Designing a nanobody against a Bacillales tRNA methyltransferase

A lysine on one helix of the target, a tRNA methyltransferase from Bacillales, lies between a hydrophobic patch and a more polar edge. The starting binder, a 126-residue nanobody, meets it with a pair of aspartates. Every structure and outcome here comes from computation, and none has been checked by experiment.

Target: MKIFENIINHKVSTITTEELLKYAKQFQISINQTQAKQIANYLRGKQVNIFQDSERSKIIKEIAKIAGPDTAREVNKLFMQFTK

Starting binder: EVQLQASGGGLVQAGGSLRLSCAASGRTFFSLTSAWFRQAPGKEREFVTAIDDSGRTISYTDSVKGRFTISRDNAKNTVYLEMNSLKPEDTAVYYCATFQLDPDDEDNNVKAKIYWGQGTQVTVSS

Co-folded model of the target and the binder:
């Protein structure tokens, strides 16, 4: 599992606006282009570990600021699947 | 739900090349990452390489960098491993794996699962 964690963390830290919009559509999460760009800019280069609760919580709080608490809750549900 | 078929193994001389394929069939929702692992006799299964769904994020273990290339063809649901400059220490059963988010039947959730192929034997003679 650690190998997949490293790949997922790297993907998150380099995620593009287009990928964010694609995943939002796939998982029926409400994010528009402006919000996706803001989220991608926040994540880019941060070397986050979404498998660590404190780091994940910071990301979710920022997503809530950008796209609202309902969107943040849905993203958190996806992230929590990776930690199981 | 998902079945992975690894193929393309065989016997080659050192310095030779092989191309492995991993074809996915069955019902998939979202394949996030596909990977190759290998297991030599008497050793633990070890990571070789991985590629994400977009093909943009690729990782290799150090011992294969510059010799192995992972790629994918999403239209065929197939992941490839091009192995060049093979060495006897590359001898192993090669397994493909995919890390997926599958639908959960309740509450519109998804769940993460790892699917494994049966493996294909690669033997590199000196």
């Amino acid at each position: 599992m650690k190998i997949f964690e490293n790949i997922i963390n790297h993907k998150v830290s380099t995620i593009t606006t287009e990928e964010l919009l694609k995943y939002a559509k796939q998982f029926q999460i409400s994010i528009n282009q402006t919000q996706a760009k803001q989220i991608a800019n926040y994540l880019r280069g941060k070397q986050v570990n979404i498998f660590q609760d404190s780091e994940r919580s910071k990301i979710i709080k920022e997503i809530a600021k950008i796209a609202g608490p309902d969107t943040a809750r849905e993203v958190n549900k996806l992230f929590m699947q990776f930690t199981k | 739900e998902v079945q992975l078929q690894a193929s393309g193994g065989g016997l080659v001389q050192a310095g030779g090349s092989l191309r492995l394929s991993c074809a996915a069939s069955g019902r998939t929702f979202f394949s996030l990452t596909s990977a190759w692992f290998r297991q030599a006799p008497g050793k633990e299964r070890e990571f070789v390489t991985a590629i994400d769904d977009s093909g943009r994020t690729i990782s290799y273990t150090d011992s294969v960098k510059g010799r192995f290339t992972i790629s994918r063809d999403n239209a065929k649901n197939t992941v490839y491993l091009e192995m060049n400059s093979l060495k006897p220490e590359d001898t192993a059963v090669y397994y493909c794996a995919t890390f997926q988010l599958d639908p959960d039947d309740e509450d519109n959730n998804v769940k993460a699962k790892i699917y494994w192929g049966q493996g294909t034997q690669v033997t590199v003679s000196s």

Numbering runs sequentially along each chain, without an antibody scheme. All edits are to the binder, and each candidate is compared with the parent sequence, the best design up to that point.

1. What does A35V/D53F do, in CDR1 and CDR2? It is predicted to diminish binding sharply. No reliable complex emerges. A35 rested on target F4, while D53 formed salt bridges with target K11 and K22 and a hydrogen bond with Y23. Phenylalanine can supply neither interaction, a likely cost, though valine may contribute.

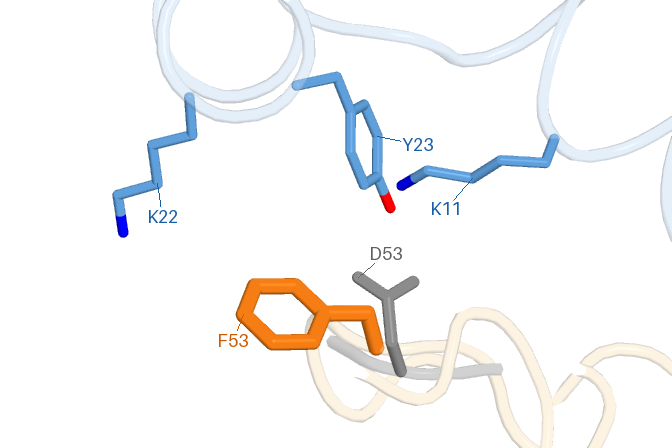
D53F beside target K11, K22 and Y23, with the old side chain gray, the new one orange and target residues blue. Here and below, any dashes link polar atoms that lie close in one sampled model; only those that persist from model to model count as bonds in the text.

2. How does L32D/T33V/S54L/T57S fare in the same loops? It is expected to reduce affinity greatly. The binder's placement becomes uncertain. Aspartate puts a charge where L32 met hydrophobic target I8 and F82, which seems unfavorable. The other edits alter residues that touched target F4, I7, E19 and H10, so the cause stays open.

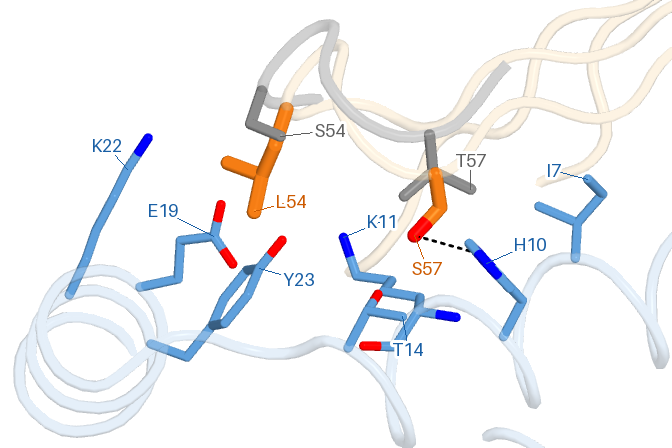
T57S and S54L near target I7, H10 and E19.

3. What follows from D53F/R56D in CDR2? The pair is predicted to diminish binding severely. The model cannot settle on an arrangement. Besides removing D53, it replaces an arginine that hydrogen-bonded to target T14 and paired with E19. An aspartate there would probably repel that glutamate.

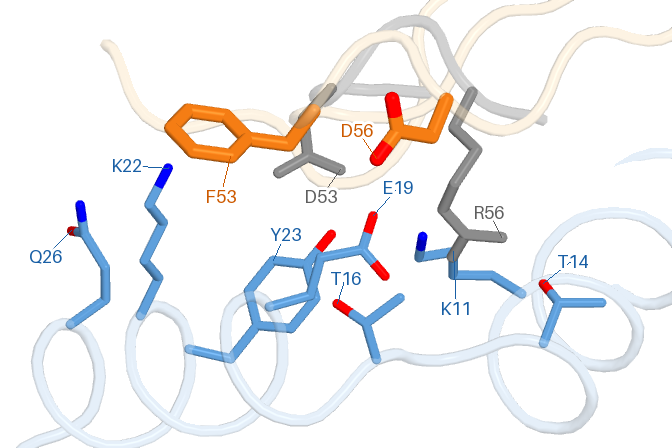
R56D and D53F among target K11, T14, E19 and Y23.

4. And S54P/R56L, also in CDR2? This is expected to reduce affinity drastically. Again there is no dependable complex. Both original side chains made polar contacts with target E19, which proline and leucine cannot reproduce. Proline may also distort the loop.

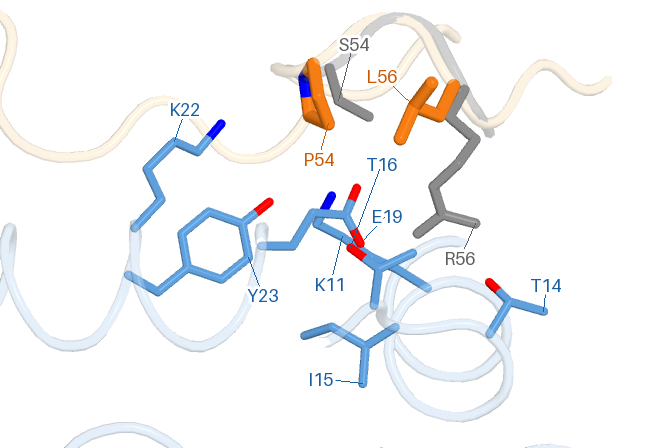
R56L and S54P, laid onto the earlier design's pose, near target T14 and E19.

5. What happens with T33A/V110F, in CDR1 and CDR3? The candidate is expected to enhance affinity. A33 keeps threonine's contacts with target F4 and I7, and F110 reaches target L78 as well as F27. Binder D52 and T57 also settle against target I7. Broader hydrophobic coverage may explain the gain, and both edits enter the parent sequence.

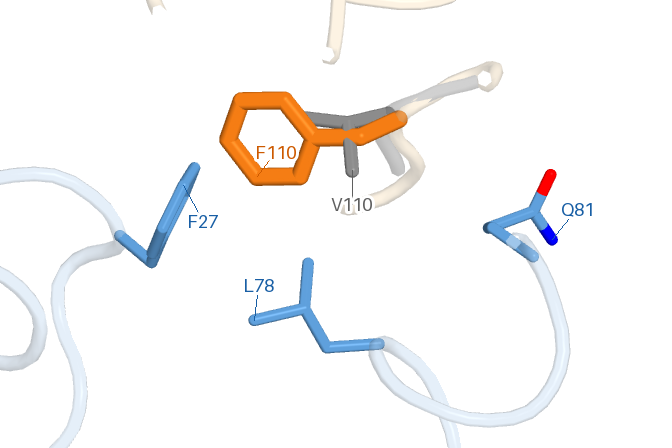
V110F beside target F27, L78 and Q81.

6. How does F30M/D52W/F110S/K111N compare, spanning all three CDRs? It is predicted to diminish binding heavily. No convincing complex is found. Tryptophan cannot replace D52's salt bridge to target K11, and the binder gives up the rings of F30 and F110, both of which lay against target F27. Any of these losses could matter.

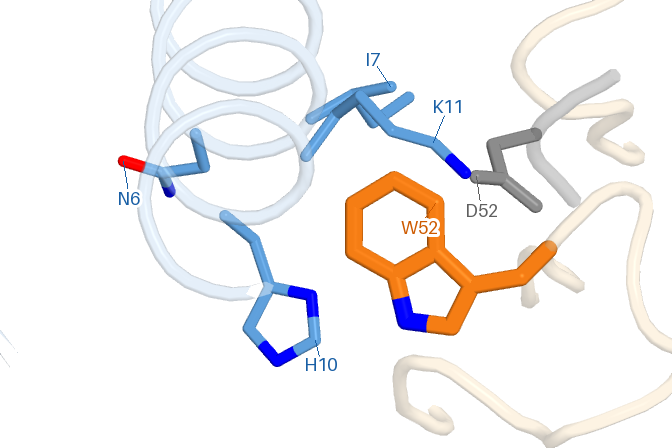
D52W near target I7, H10 and K11.

7. What of S34D/D52N/L101F/A112S, again across the CDRs? It is expected to reduce affinity steeply. In CDR3, F101 adds target L78 and Q81 to leucine's contacts, and S112 hydrogen-bonds to the Q81 backbone. But D34 has no stable partner, and neutral N52 only grazes target K11. The lost salt bridge plausibly outweighs the additions.

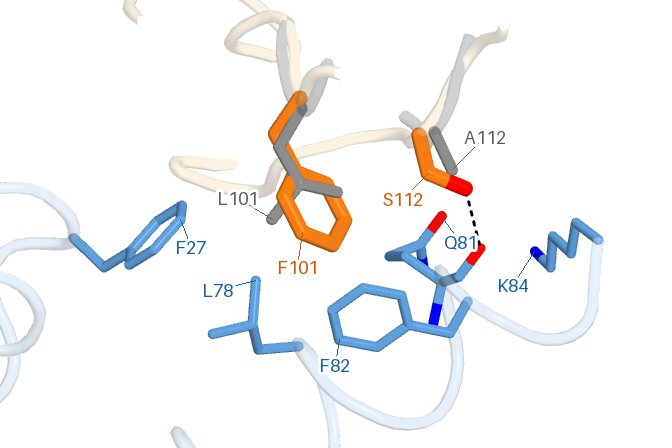
L101F and A112S near target F27, L78, Q81 and F82.

8. Where does S34L/A50W/F99Y/I114M land? It is predicted to diminish binding. In CDR2, W50 gains a hold on target I7. In CDR3, Y99 keeps target F4, I8 and F82, and M114 adds M1. However, binder A33 and A35 lose target F4, and CDR1's L34 finds no partner. The bulkier residues may lift their neighbors away.

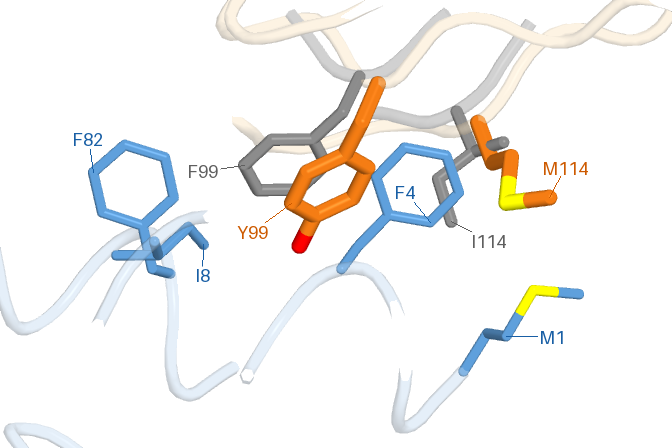
F99Y and I114M against target M1, F4, I8 and F82.

9. What does R56F/T57S do to CDR2? It is expected to reduce affinity substantially. F56 makes no lasting contact, leaving arginine's bonds to target T14 and E19 unreplaced. S57 keeps target H10 but loses I7, and binder S54 releases target E19. This edge seems to suit a long, positive hydrogen-bond donor better than a ring.

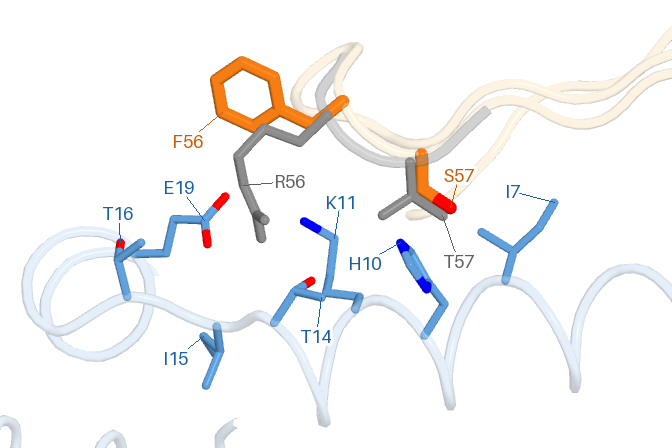
R56F and T57S near target I7, H10, T14 and E19.

10. What comes of L32P/S54Q, in CDR1 and CDR2? Predicted binding is essentially unchanged. P32 retains target I8 but loses F82, which binder F30 picks up. Q54 leans on target E19 without serine's hydrogen bond, suggesting that this bond is dispensable. The parent sequence stays.

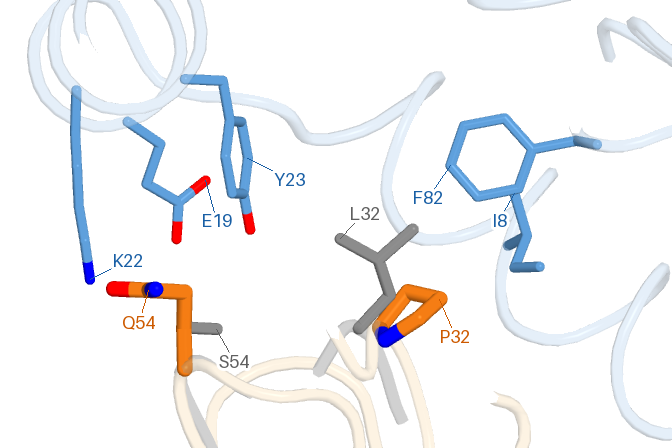
L32P and S54Q near target I8, E19 and F82.

11. How does L32I/T57I/F99E/I114D perform? It is predicted to boost binding. I32 in CDR1 and I57 in CDR2 keep the earlier contacts and add target K11, presumably along its hydrocarbon stem. In CDR3, E99 loses target I8 and D114 only brushes M1, I3 and F4, so contacts do not show how the acids would help. None can be credited alone, and all four carry forward.

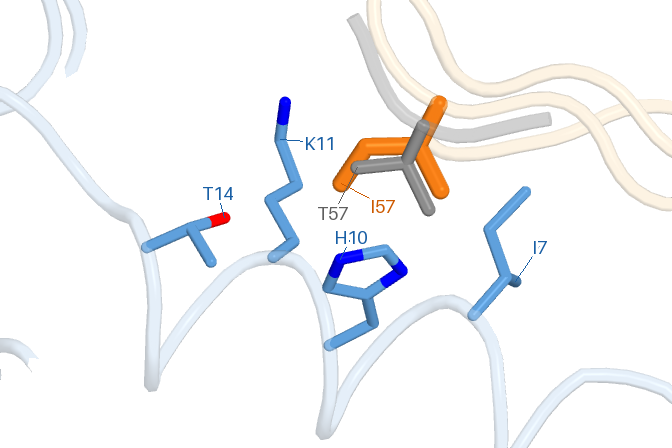
T57I beside target I7, H10 and K11.

12. What about F30S/I57W, in CDR1 and CDR2? The pair is expected to reduce affinity greatly. Serine abandons the aromatic contacts with target Y23 and F27, and neighboring binder F29 also lets go. W57 keeps target I7 and H10 but misses K11, as does binder I32. Both the aromatic patch and the lysine appear less well covered.

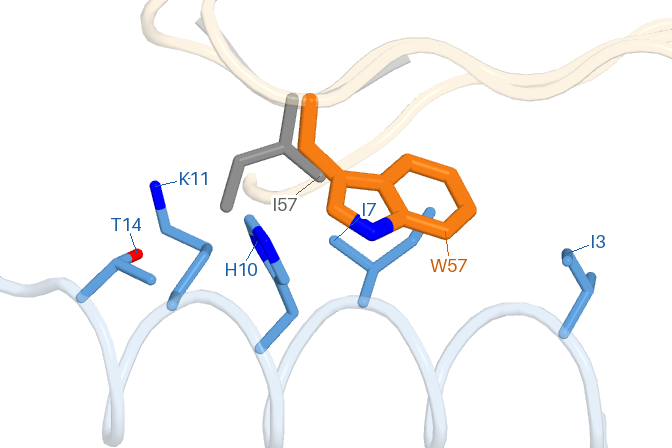
I57W near target I7, H10 and K11.

13. What results from F29N/I32D/A33L in CDR1 with E99F in CDR3? Together they are predicted to diminish binding sharply. N29 loses target F27, D32 leaves I8, K11 and F82, and L33 trades F4 and I7 for I8. Although F99 touches more of the target than glutamate did, CDR1 has shed much of its hydrophobic grip, the likelier cause.

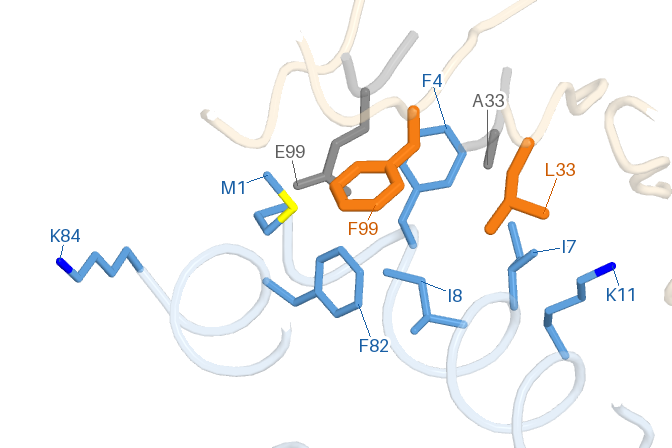
E99F and A33L around target F4, I7, I8 and F82.

14. How does S54R/L101F fare, in CDR2 and CDR3? It is expected to reduce affinity severely. The complex is too uncertain to read. Arginine brings positive charge near target K11, and phenylalanine enlarges a residue already seated against target F27 and F82. L101F also appeared in candidate 7, but its own effect is never isolated.

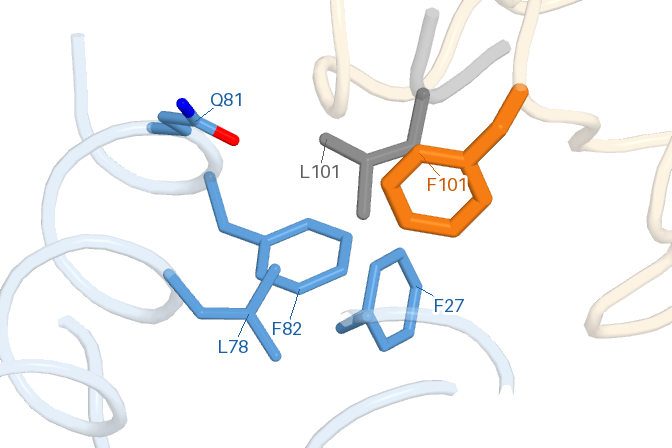
L101F near target F27, L78 and F82.

15. What does F30L/S54A do, in CDR1 and CDR2? It is predicted to diminish binding. Leucine retains target Y23 and F27 but loses Q26, while A54 stays peripheral. Binder I57 slips off target I7 and H10, and binder D52 and D53 approach the like-charged target E19. These shifts may account for the decline.

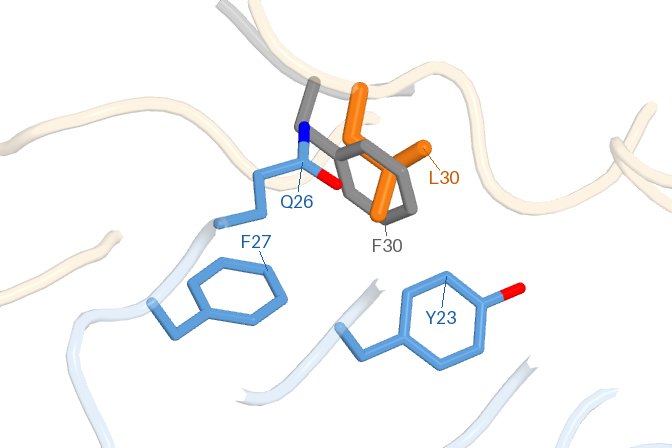
F30L against target Y23, Q26 and F27.

16. And D52S/D53N in CDR2? The change is expected to reduce affinity drastically. No trustworthy arrangement remains. Both replacements are polar, but neither can form a salt bridge with target K11 or K22. This is the clearest suggestion that the site needs negative charge.

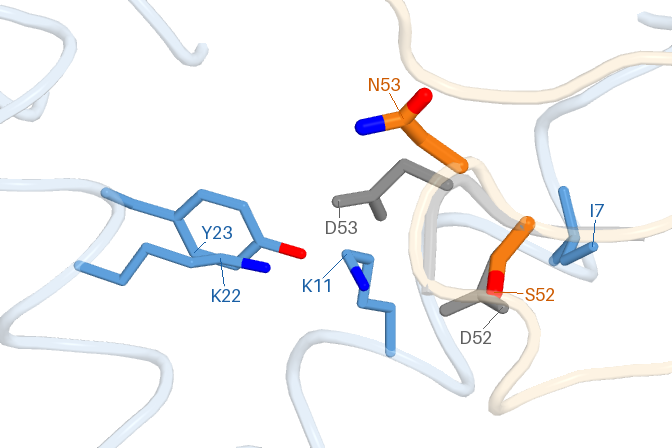
D53N and D52S, laid onto the earlier design's pose, near target K11, K22 and Y23.

17. What is the effect of S54T/P103R, in CDR2 and CDR3? The pair is predicted to boost binding. T54 only skims target K11, E19 and Y23, and R103, like the proline, has no steady partner. Binder A112 gains a backbone-to-backbone hydrogen bond with target Q81, and framework F37 and F47 meet target M1 and I3. The benefit may be indirect, and both edits join the parent sequence.

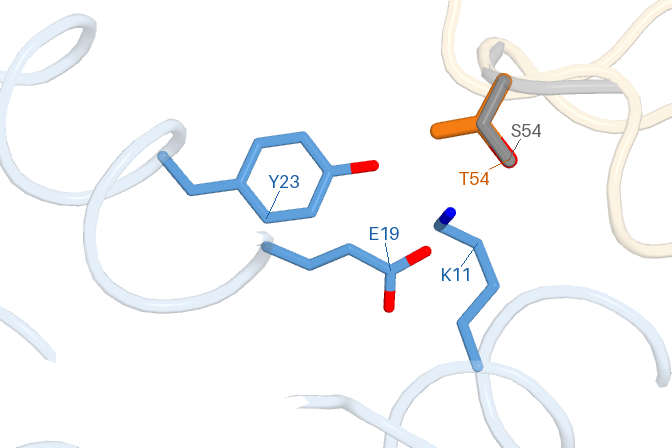
S54T near target K11, E19 and Y23.

18. How does F30Y/K111V compare, in CDR1 and CDR3? It is expected to reduce affinity. Tyrosine keeps target Y23, Q26 and F27 but loses F82, and valine gives up lysine's contact with target K84. Binder I32 also leaves target I8. The added hydroxyl may shift CDR1 off the hydrophobic patch.

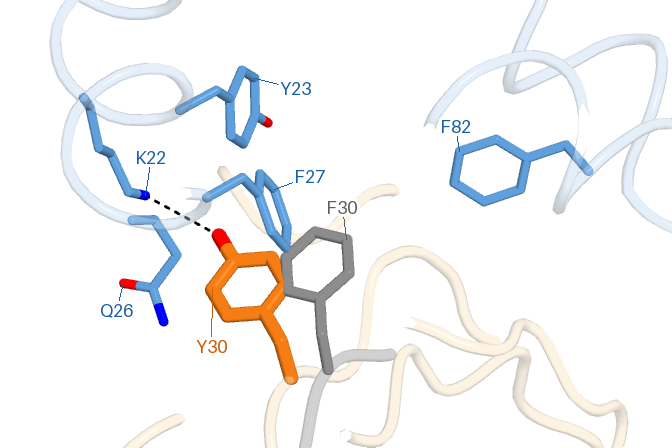
F30Y among target Y23, Q26, F27 and F82.

19. What happens with F30Y/L101V in the same loops? It is predicted to diminish binding heavily. Y30 hydrogen-bonds to target K22 but again loses F82. V101 retains target F27 and F82, yet binder I32 loses target I8 and F82, and binder A112 drops its bond to target Q81. The shorter valine may compound a shift caused by tyrosine.

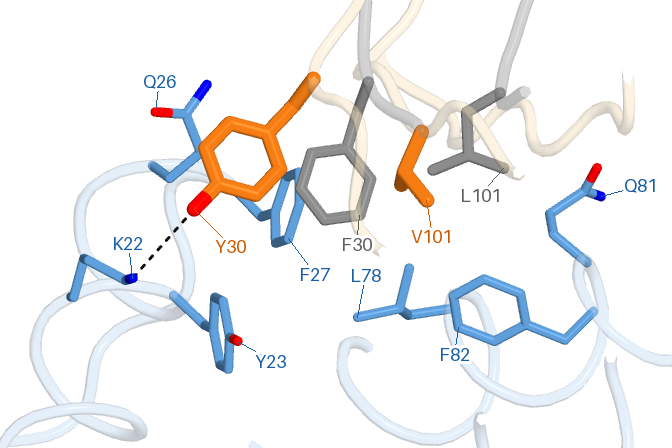
F30Y and L101V near target K22, Y23, F27 and F82.

Candidate 17 is the best design overall, carrying L32I/T33A/S54T/T57I/F99E/P103R/V110F/I114D. Its modelled interface is confident, and it is expected to enhance affinity greatly over the start.

Final binder: EVQLQASGGGLVQAGGSLRLSCAASGRTFFSIASAWFRQAPGKEREFVTAIDDTGRIISYTDSVKGRFTISRDNAKNTVYLEMNSLKPEDTAVYYCATEQLDRDDEDNNFKAKDYWGQGTQVTVSS

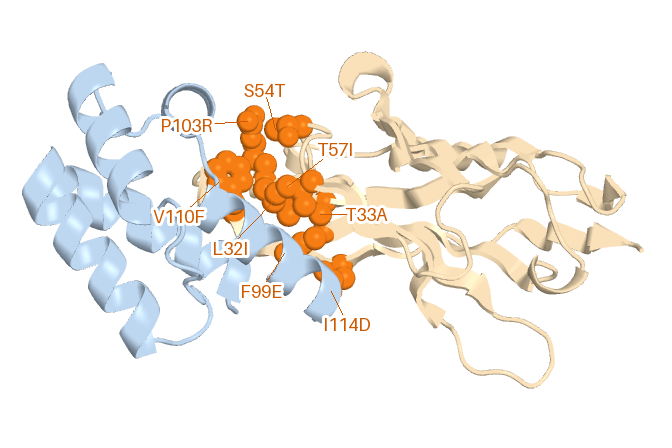
The final complex, with the target pale blue, the binder pale orange and side chains that differ from the start as orange spheres.

Since edits always came in groups, preferences at single positions are inferences. The predictions favor aspartates at binder 52 and 53 against target K11, and arginine at 56 against target T14 and E19. Every candidate replacing one of these has much weaker predicted binding.

On the hydrophobic surface, they favor binder F30 and L101 against target F27 and F82, isoleucines at binder 32 and 57 flanking target K11, and small alanines at 33 and 35 over target F4. Binder 99 and 114 accept acids, with D114 hydrogen-bonding to the target M1 backbone in the final model. They disfavor neutralizing the CDR2 charges, placing aspartate at binder 32, and exchanging F30 or L101 even for similar side chains.